# Designing a minibinder for a Blautia AraC-type protein

The binder covers a surface of strands and loops where greasy side chains sit among polar ones. The target is an AraC-type arabinose-binding/dimerisation domain-containing protein from an unclassified Blautia, possibly one domain of it.

Target sequence: MLVSEMNGIRPVDAGRQDCHDLHSWGPGVRQCYIIHYIISGKGTFTCGKKTYTLTAGQSFLICPEQVVQYAPDENEPWEYVWVDFVGEQCRQILARSVLNPQQPAAPPLRQERLLPYFERLCQMELYRRNSQEAVGVLLALLGVYQDLAEPQREERKKEDPRIMERWL

Starting binder, 63 residues: MSPRARRNARREARAAERMLKEHGLLDDAPVTIDVEYDPDSGLYEATLRQGDRRALYQGPLPD

Computed backbone of the complex, before any changes:
């Protein structure tokens, strides 16, 4: 049984791009889910009729069947890492995340929260990209964006003294 | 890329041609499709050209 059949999601590719040469992409369609995390600089991401101006620490999500275009700022071109991923569970997993098809840009996150996962995926050899470890790293990365969608969970526990007493 | 994989990639790109025309990236006219495969990434990228217009289509290799 393939890893993708067991998990419904797997990474396809990951990389890092310094857009100092003003590398851009589009207009076009990409038939993967793709998250870009911006390490430095800024640029624009256009998805449908909306254009987002994004800077260091922000992320953007590309989904299948979407017309997209993205380009670095001419004066302060971005550098980013990315991961492409596929699977029948991708949409359901992303629905619980601050990055989702309806909200394809995320507020800034500190690099130490995300960059290690992106880098680990970048360092994996091609034959390991369809492995449980690769899926596990991808899910950990997605978990960071999912945890942000529920930022008040610990605050709700603090607001109920009975919950605090049980946990202490 | 194997000849079978290239044929599948071209078929996928032609299927995407309708989507790109529906989004206004291409006019309803003949389209030239060039497909490249990157073995390092495992992805293919099709460049669809029509006169001065150009659109991109990228995806994983079809099974």
């Amino acid at each position: 049984m393939l890893v993708s059949e067991m998990n419904g999601i797997r990474p396809v590719d990951a990389g890092r791009q310094d857009c100092h040469d003003l590398h851009s992409w589009g207009p076009g369609v990409r038939q993967c889910y793709i998250i870009h995390y911006i390490i430095s600089g800024k640029g624009t991401f256009t998805c449908g009729k909306k254009t987002y101006t994004l800077t260091a620490g922000q992320s953007f999500l590309i989904c299948p069947e979407q017309v997209v275009q993205y380009a670095p700022d001419e004066n302060e071109p971005w550098e980013y890492v990315w991961v492409d991923f596929v699977g029948e569970q991708c949409r359901q997993i992303l629905a619980r995340s601050v990055l989702n098809p309806q909200q394809p840009a995320a507020p800034p996150l500190r690099q130490e929260r995300l960059l290690p996962y992106f880098e680990r995926l970048c360092q994996m050899e091609l034959y390991r990209r369809n492995s449980q470890e690769a899926v596990g790293v991808l899910l950990a990365l997605l978990g960071v964006y999912q945890d942000l969608a529920e930022p008040q969970r610990e605050e709700r526990k603090k607001e109920d003294p009975r919950i605090m007493e049980r946990w202490l | 890329m194997s000849p079978r994989a290239r044929r599948n990639a071209r078929r996928e790109a032609r299927a995407a041609e309708r989507m790109l025309k529906e989004h206004g990236l291409l006019d309803d006219a003949p389209v030239t499709i060039d497909v490249e495969y990157d073995p390092d990434s495992g992805l293919y990228e099709a460049t669809l050209r029509q006169g001065d217009r150009r659109a991109l289509y990228q995806g994983p290799l079809p099974d």

The binder's third strand pairs with the target backbone at P27, V29 and Q31, flanked by contacts from its second strand, first helix and loops. All structures and outcomes here come from computer prediction and may not reflect real binding. Each variant is built on and compared with the incumbent, the best design so far. Substitutions are always in the binder.

## The paired strand and its neighbours

Problem 1. Would I regret ordering L to A at position 43?

Solution. Probably; predicted binding gets worse. L43, on the second strand, rests against target V12, a contact alanine loses. The binder shifts, with S41 leaving target D13 and P60 leaving target C32, suggesting that leucine's bulk steadies this side.

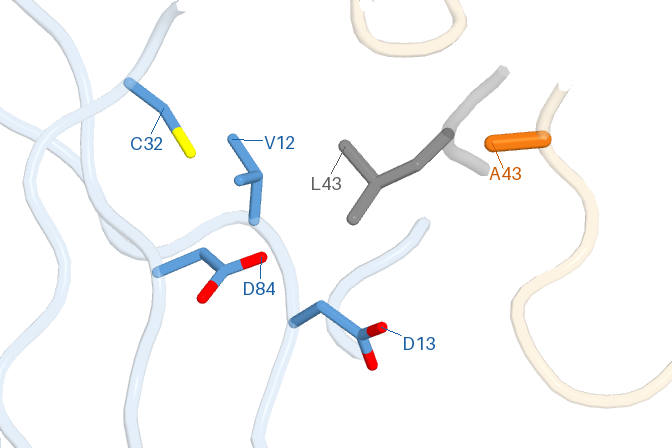
L to A at position 43 near target V12, D13 and C32, with the old side chain gray, the new one orange and target residues blue. These views use one predicted model apiece and draw its polar contacts as dashes; the description keeps to bonds found in a majority of the models.

Problem 2. Does Q to D at position 58 leave binding intact?

Solution. No, it impairs modelled binding. This third-strand glutamine lies against target R30 and hydrogen-bonds to it. Aspartate keeps the backbone pairing and forms a salt bridge, but loses that packing, and binder Y57 loses its hydrogen bond to target Q31. Opposite charge apparently cannot replace glutamine's fit.

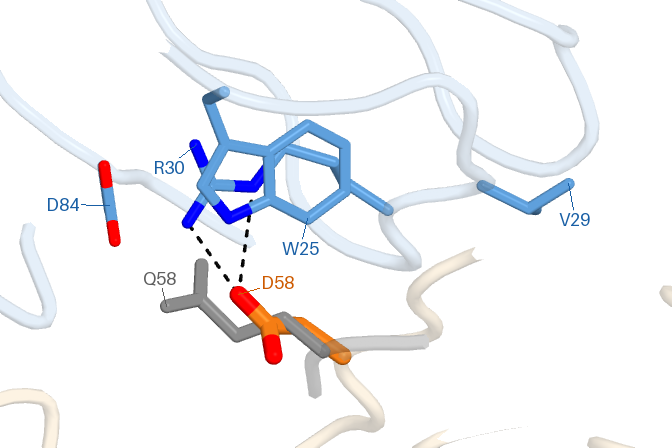
Q to D at position 58, with target W25, V29 and R30.

Problem 3. Is A to V at position 55 an upgrade?

Solution. Yes, a predicted upgrade, and the new incumbent. Alanine grazes target P27; valine also brushes G28, while binder L25 comes off P27. These faint contacts explain little, but valine's preference for strands may help.

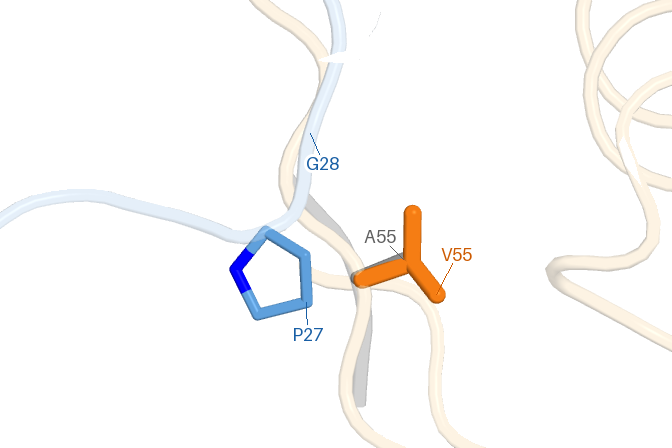
A to V at position 55, with target P27 and G28.

Problem 4. Does P to F at position 60 weaken binding?

Solution. No, computed binding looks about the same. In the loop after the third strand, proline contacts target C32, whereas phenylalanine also reaches V12 and V86. The added hydrophobic contact brings no clear gain, and the incumbent stays.

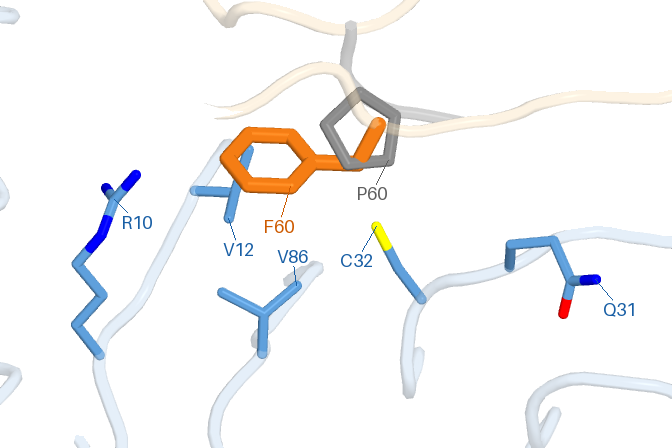
P to F at position 60, with target V12, C32 and V86.

Problem 5. May I ask whether M to R at position 19, with L to V at position 56, reduces the binder's hold?

Solution. Yes, the predicted hold is greatly reduced. In the first helix, methionine's packing on target V29 gives way to an arginine salt bridge with E65. V56 keeps leucine's backbone pairing and contact with target W25, but binder E45 loses its hydrogen bond to that tryptophan. Neither substitution can be singled out.

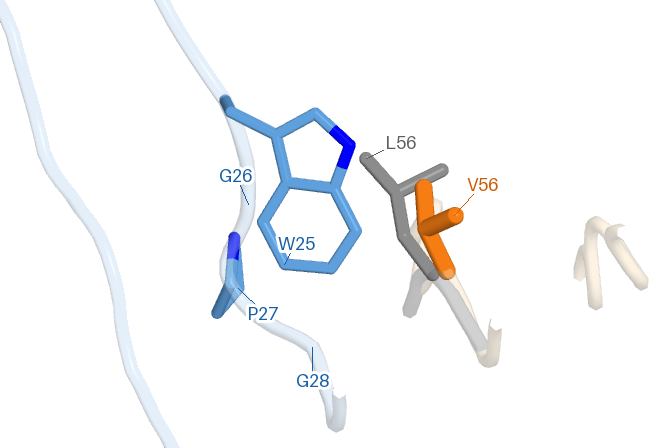
L to V at position 56, with target W25, G26 and P27.

## The binder's sheet

Problem 6. Would I regret ordering L to T at position 43 with G to R at position 59?

Solution. Very likely; modelled binding gets far worse. Threonine loses target V12, the binder moves, and its S41 leaves target D13. Arginine at the end of the third strand only skims target Q31, as glycine does. The pattern recalls alanine at 43, though either substitution could contribute.

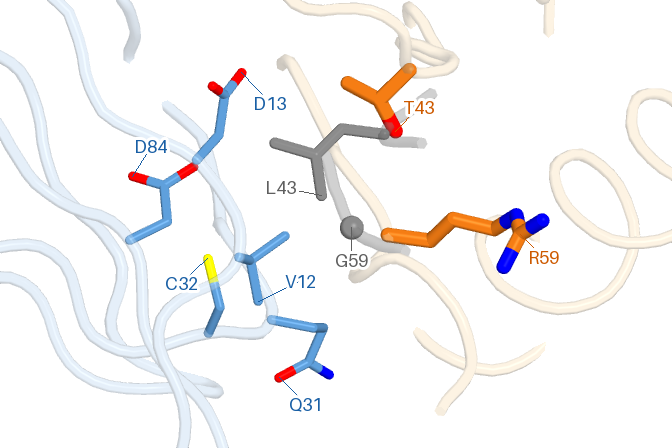
L to T at position 43 and G to R at position 59, with target V12, D13 and Q31.

Problem 7. Do L to M at position 43 and E to P at position 45 leave binding intact?

Solution. No, together they severely impair predicted binding. Methionine loses target V12, and proline loses the hydrogen bond to target W25. The binder slides off target D13 and C32, while its tail picks up V12 and L2. Proline lacks a backbone NH and may disrupt the second strand, so methionine cannot be judged alone.

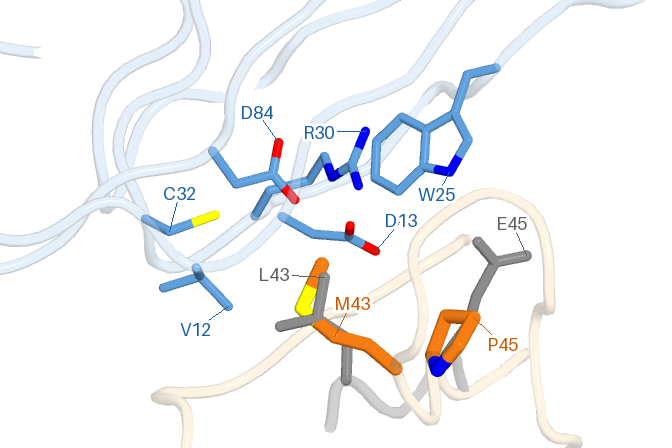
L to M at position 43 and E to P at position 45, with target V12 and W25.

Problem 8. Is L to G at position 56 an upgrade?

Solution. No, more of a predicted sidegrade, and it is not kept. Glycine gives up leucine's packing on target W25 but retains the hydrogen bonds to P27 and V29. The backbone seems to do the main work here.

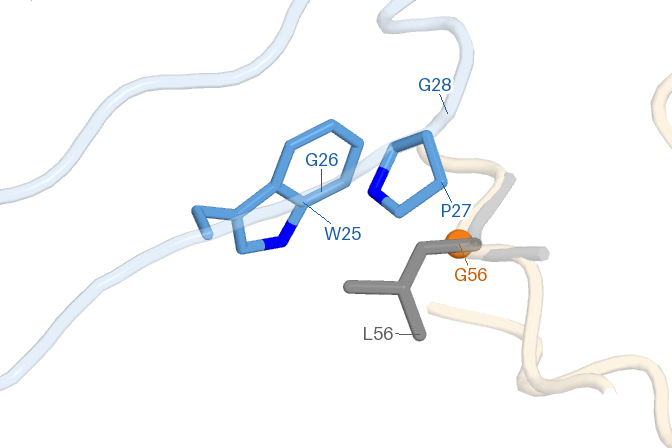
L to G at position 56, with target W25, P27 and G28.

## The loops and the helix

Problem 9. Does S to Y at position 41 weaken binding?

Solution. Yes, in the model it does. Both residues sit against target D13 from the loop before the second strand, so the contacts leave the decline unexplained. The ring may be too bulky here.

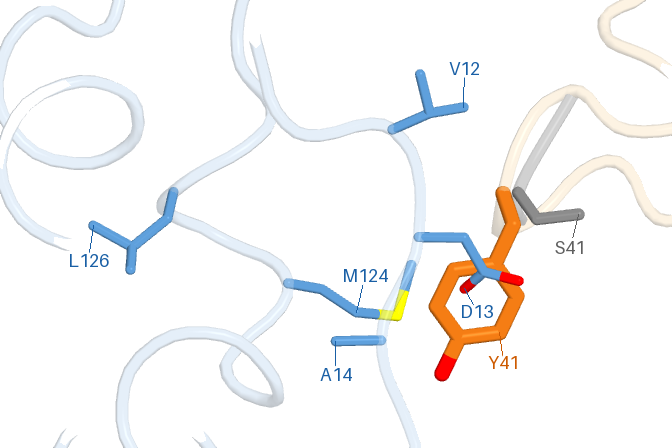
S to Y at position 41, with target V12, D13 and L126.

Problem 10. Does L to A at position 43 loosen the hold now that the binder carries V55?

Solution. Yes, the expected hold is again reduced. Alanine loses target V12, and the neighbouring contacts with D13 and C32 vanish too, reinforcing the case for a large hydrophobic side chain.

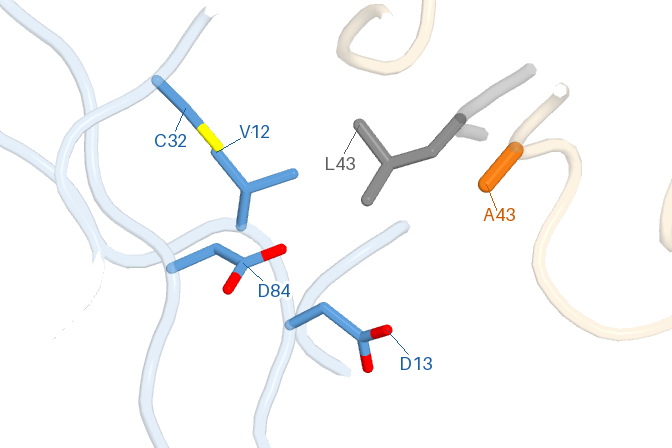
L to A at position 43, with target V12, D13 and C32.

Problem 11. Would I regret ordering L to F at position 25?

Solution. Probably; computed binding gets worse. This loop leucine rests on target V67. Phenylalanine adds P27, but binder H23 loses V67, so the ring may gain contact at its neighbour's expense.

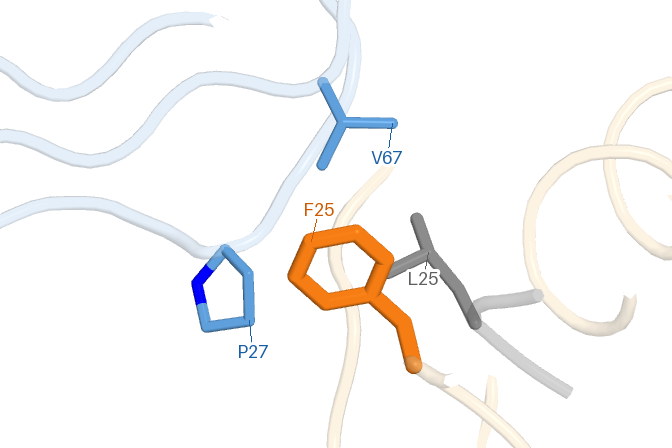
L to F at position 25, with target P27 and V67.

Problem 12. Do E to Y at position 12 and D to N at position 40 leave binding intact?

Solution. Yes, and they improve it in the model, so both join the incumbent. Helix position 12 has no lasting target contact either way. In the loop, D40 grazes target L126, whereas N40 makes a backbone hydrogen bond to R129. Binder M19 leaves target V29, and P60 leaves C32. Removing negative charge near target D13 might help, but the credit cannot be divided.

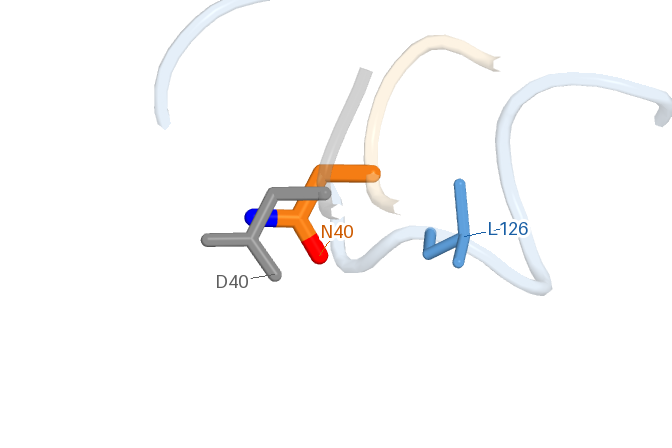
D to N at position 40, with target L126.

## Strand side chains and the adjoining loops

Problem 13. Is Q to W at position 58 an upgrade?

Solution. No, a steep predicted downgrade. Tryptophan keeps the backbone pairing and spreads across target W25, R30, C32, I34 and D84. However, the hydrogen bond to R30 disappears, and binder L20 leaves target V29. Together with aspartate, this suggests that the site suits a slender, neutral polar side chain.

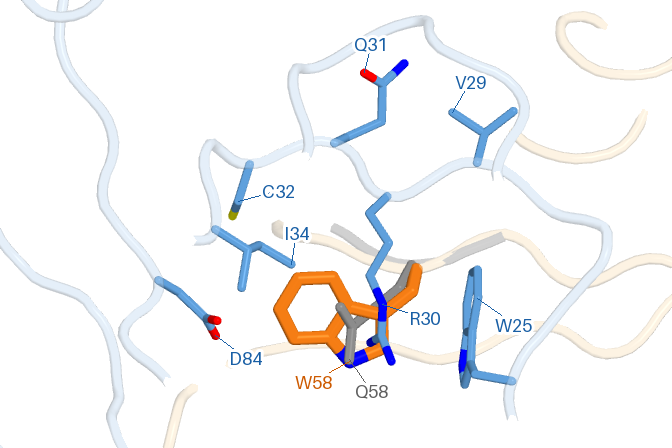
Q to W at position 58, with target W25, R30, C32, I34 and D84.

Problem 14. Does L to F at position 43 weaken binding?

Solution. No, modelled binding looks unaffected. In this design, both side chains cover target V12 and C32, so the ring seems to do the same hydrophobic job. Leucine stays.

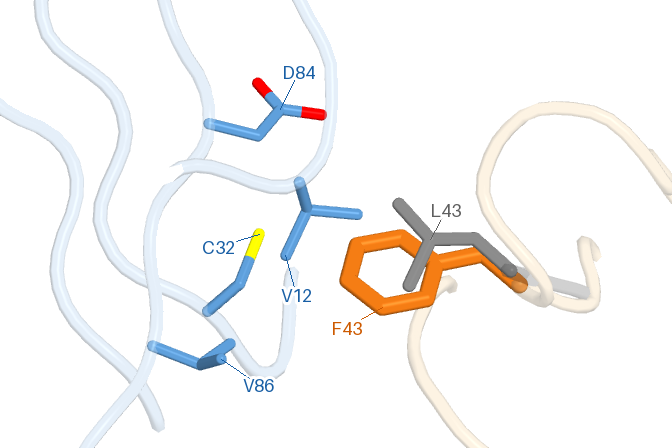
L to F at position 43, with target V12, C32 and V86.

Problem 15. If you don't mind my asking, does R to I at position 54 reduce the hold?

Solution. No, the predicted hold is much the same, and arginine stays. It merely brushes target G26 and P27, and isoleucine brushes only P27. This third-strand side chain appears peripheral.

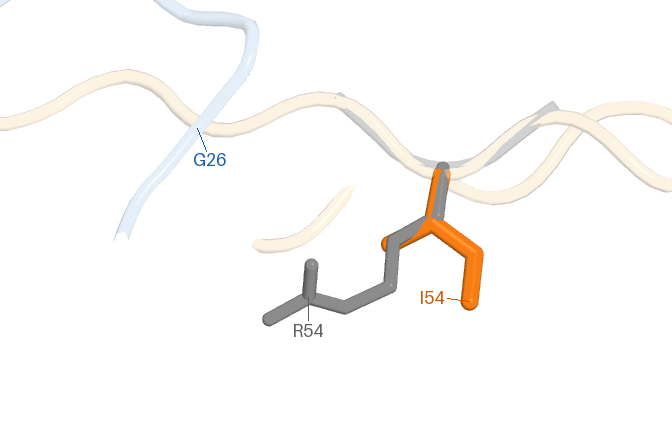
R to I at position 54, with target G26.

Problem 16. Would I regret ordering S to T at position 41?

Solution. Not really; expected binding is about unchanged, and serine stays. Threonine keeps the contact with target D13. Binder N40 loses its bond to target R129, while binder D38 no longer sits close to the like-charged D13, effects that may cancel.

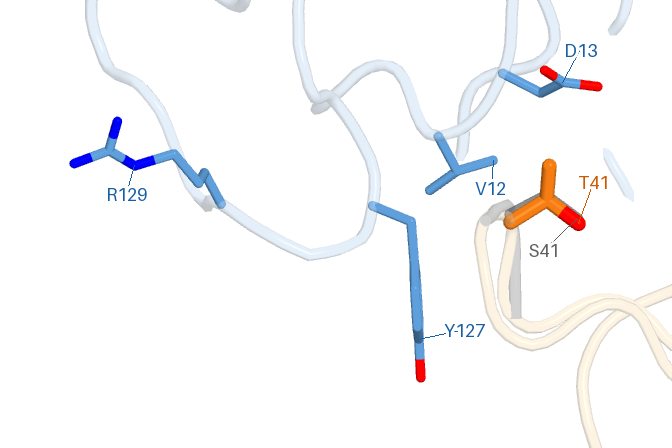
S to T at position 41, with target D13 and R129.

Problem 17. Does E to F at position 45 leave binding intact?

Solution. No, it impairs computed binding. Glutamate hydrogen-bonds to target W25, whereas phenylalanine finds no stable contact. Binder Q58 takes over bonding to W25, and N40 loses target R129. The tryptophan's ring NH probably favors an acceptor at 45.

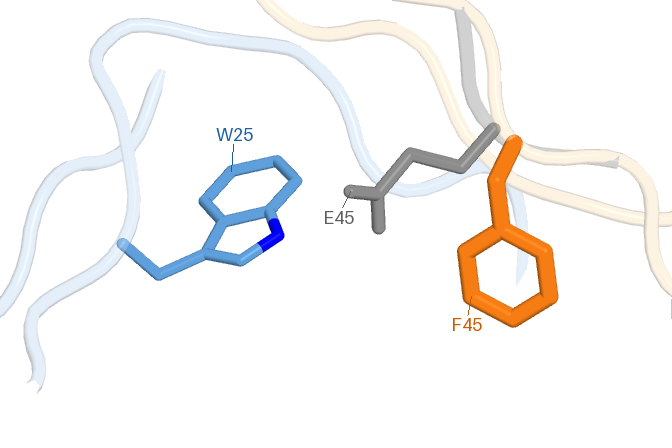
E to F at position 45, with target W25.

Problem 18. Is P to F at position 60 an upgrade with Y12 and N40 in the binder?

Solution. Yes, a predicted upgrade, and it becomes the incumbent. Proline here lies against target Q31; phenylalanine instead reaches V12, although binder L20 leaves target V29. The same substitution is neutral in Problem 4, so its value seems to depend on the surrounding design.

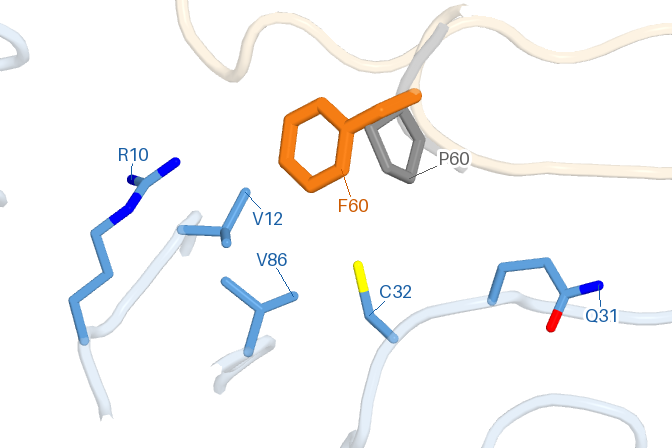
P to F at position 60, with target V12, Q31 and C32.

Problem 19. Does F to V at position 60 weaken binding?

Solution. Yes, greatly, according to the model. Valine only grazes target V12. Binder H23 also loses target V29 and V67, while M19 gains E65. Valine probably lacks the ring's reach.

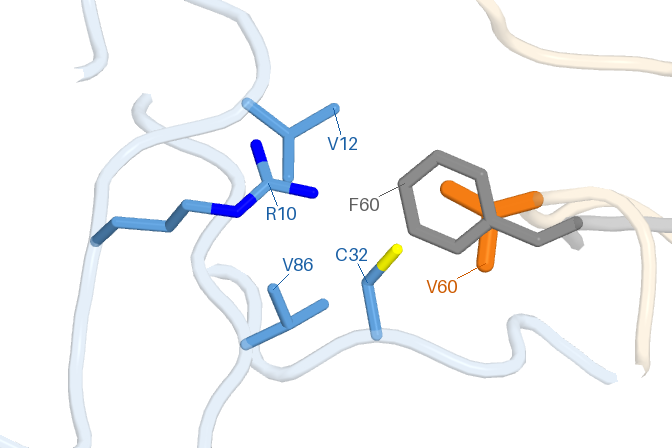
F to V at position 60, with target V12, C32 and V86.

## What the target wants

The best design comes from Problem 18 and carries Y12, N40, V55 and F60. It is predicted to bind far better than the start, with a confidently modelled interface.

Final binder: MSPRARRNARRYARAAERMLKEHGLLDDAPVTIDVEYDPNSGLYEATLRQGDRRVLYQGFLPD

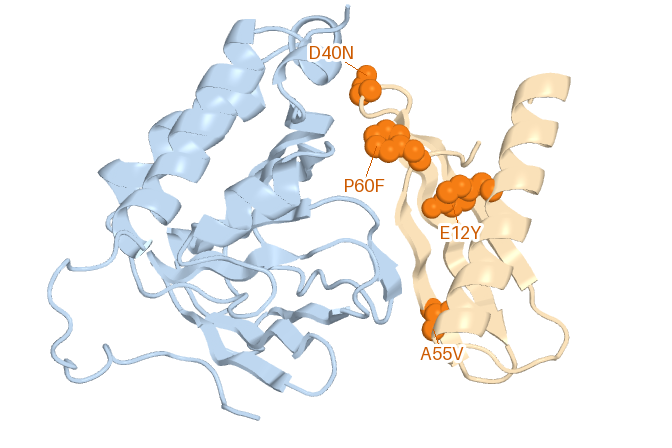
The final complex, with the target pale blue, the binder pale orange and side chains that differ from the start as orange spheres.

The predictions favor a strand whose backbone, at binder positions 56 and 58, pairs with target P27, V29 and Q31, with valine at 55 and Y57 lying across target V29 and Q31. They favor large hydrophobic side chains against target V12: leucine or phenylalanine at 43 and, alongside binder Y12 and N40, phenylalanine at 60.

Polar partners matter too: binder Q58 for target R30, binder E45 for target W25, and a small serine or threonine at 41 beside target D13. Binder H23 and L25 cover target V67, with the histidine also bonding to target E65. The side chains at 54 and 56 appear more forgiving.

The models argue against alanine at 43, valine at 60, aspartate at 58, and the bulky aromatics tried at 25, 41, 45 and 58. An extra salt bridge or a broader contact does not by itself improve predicted binding.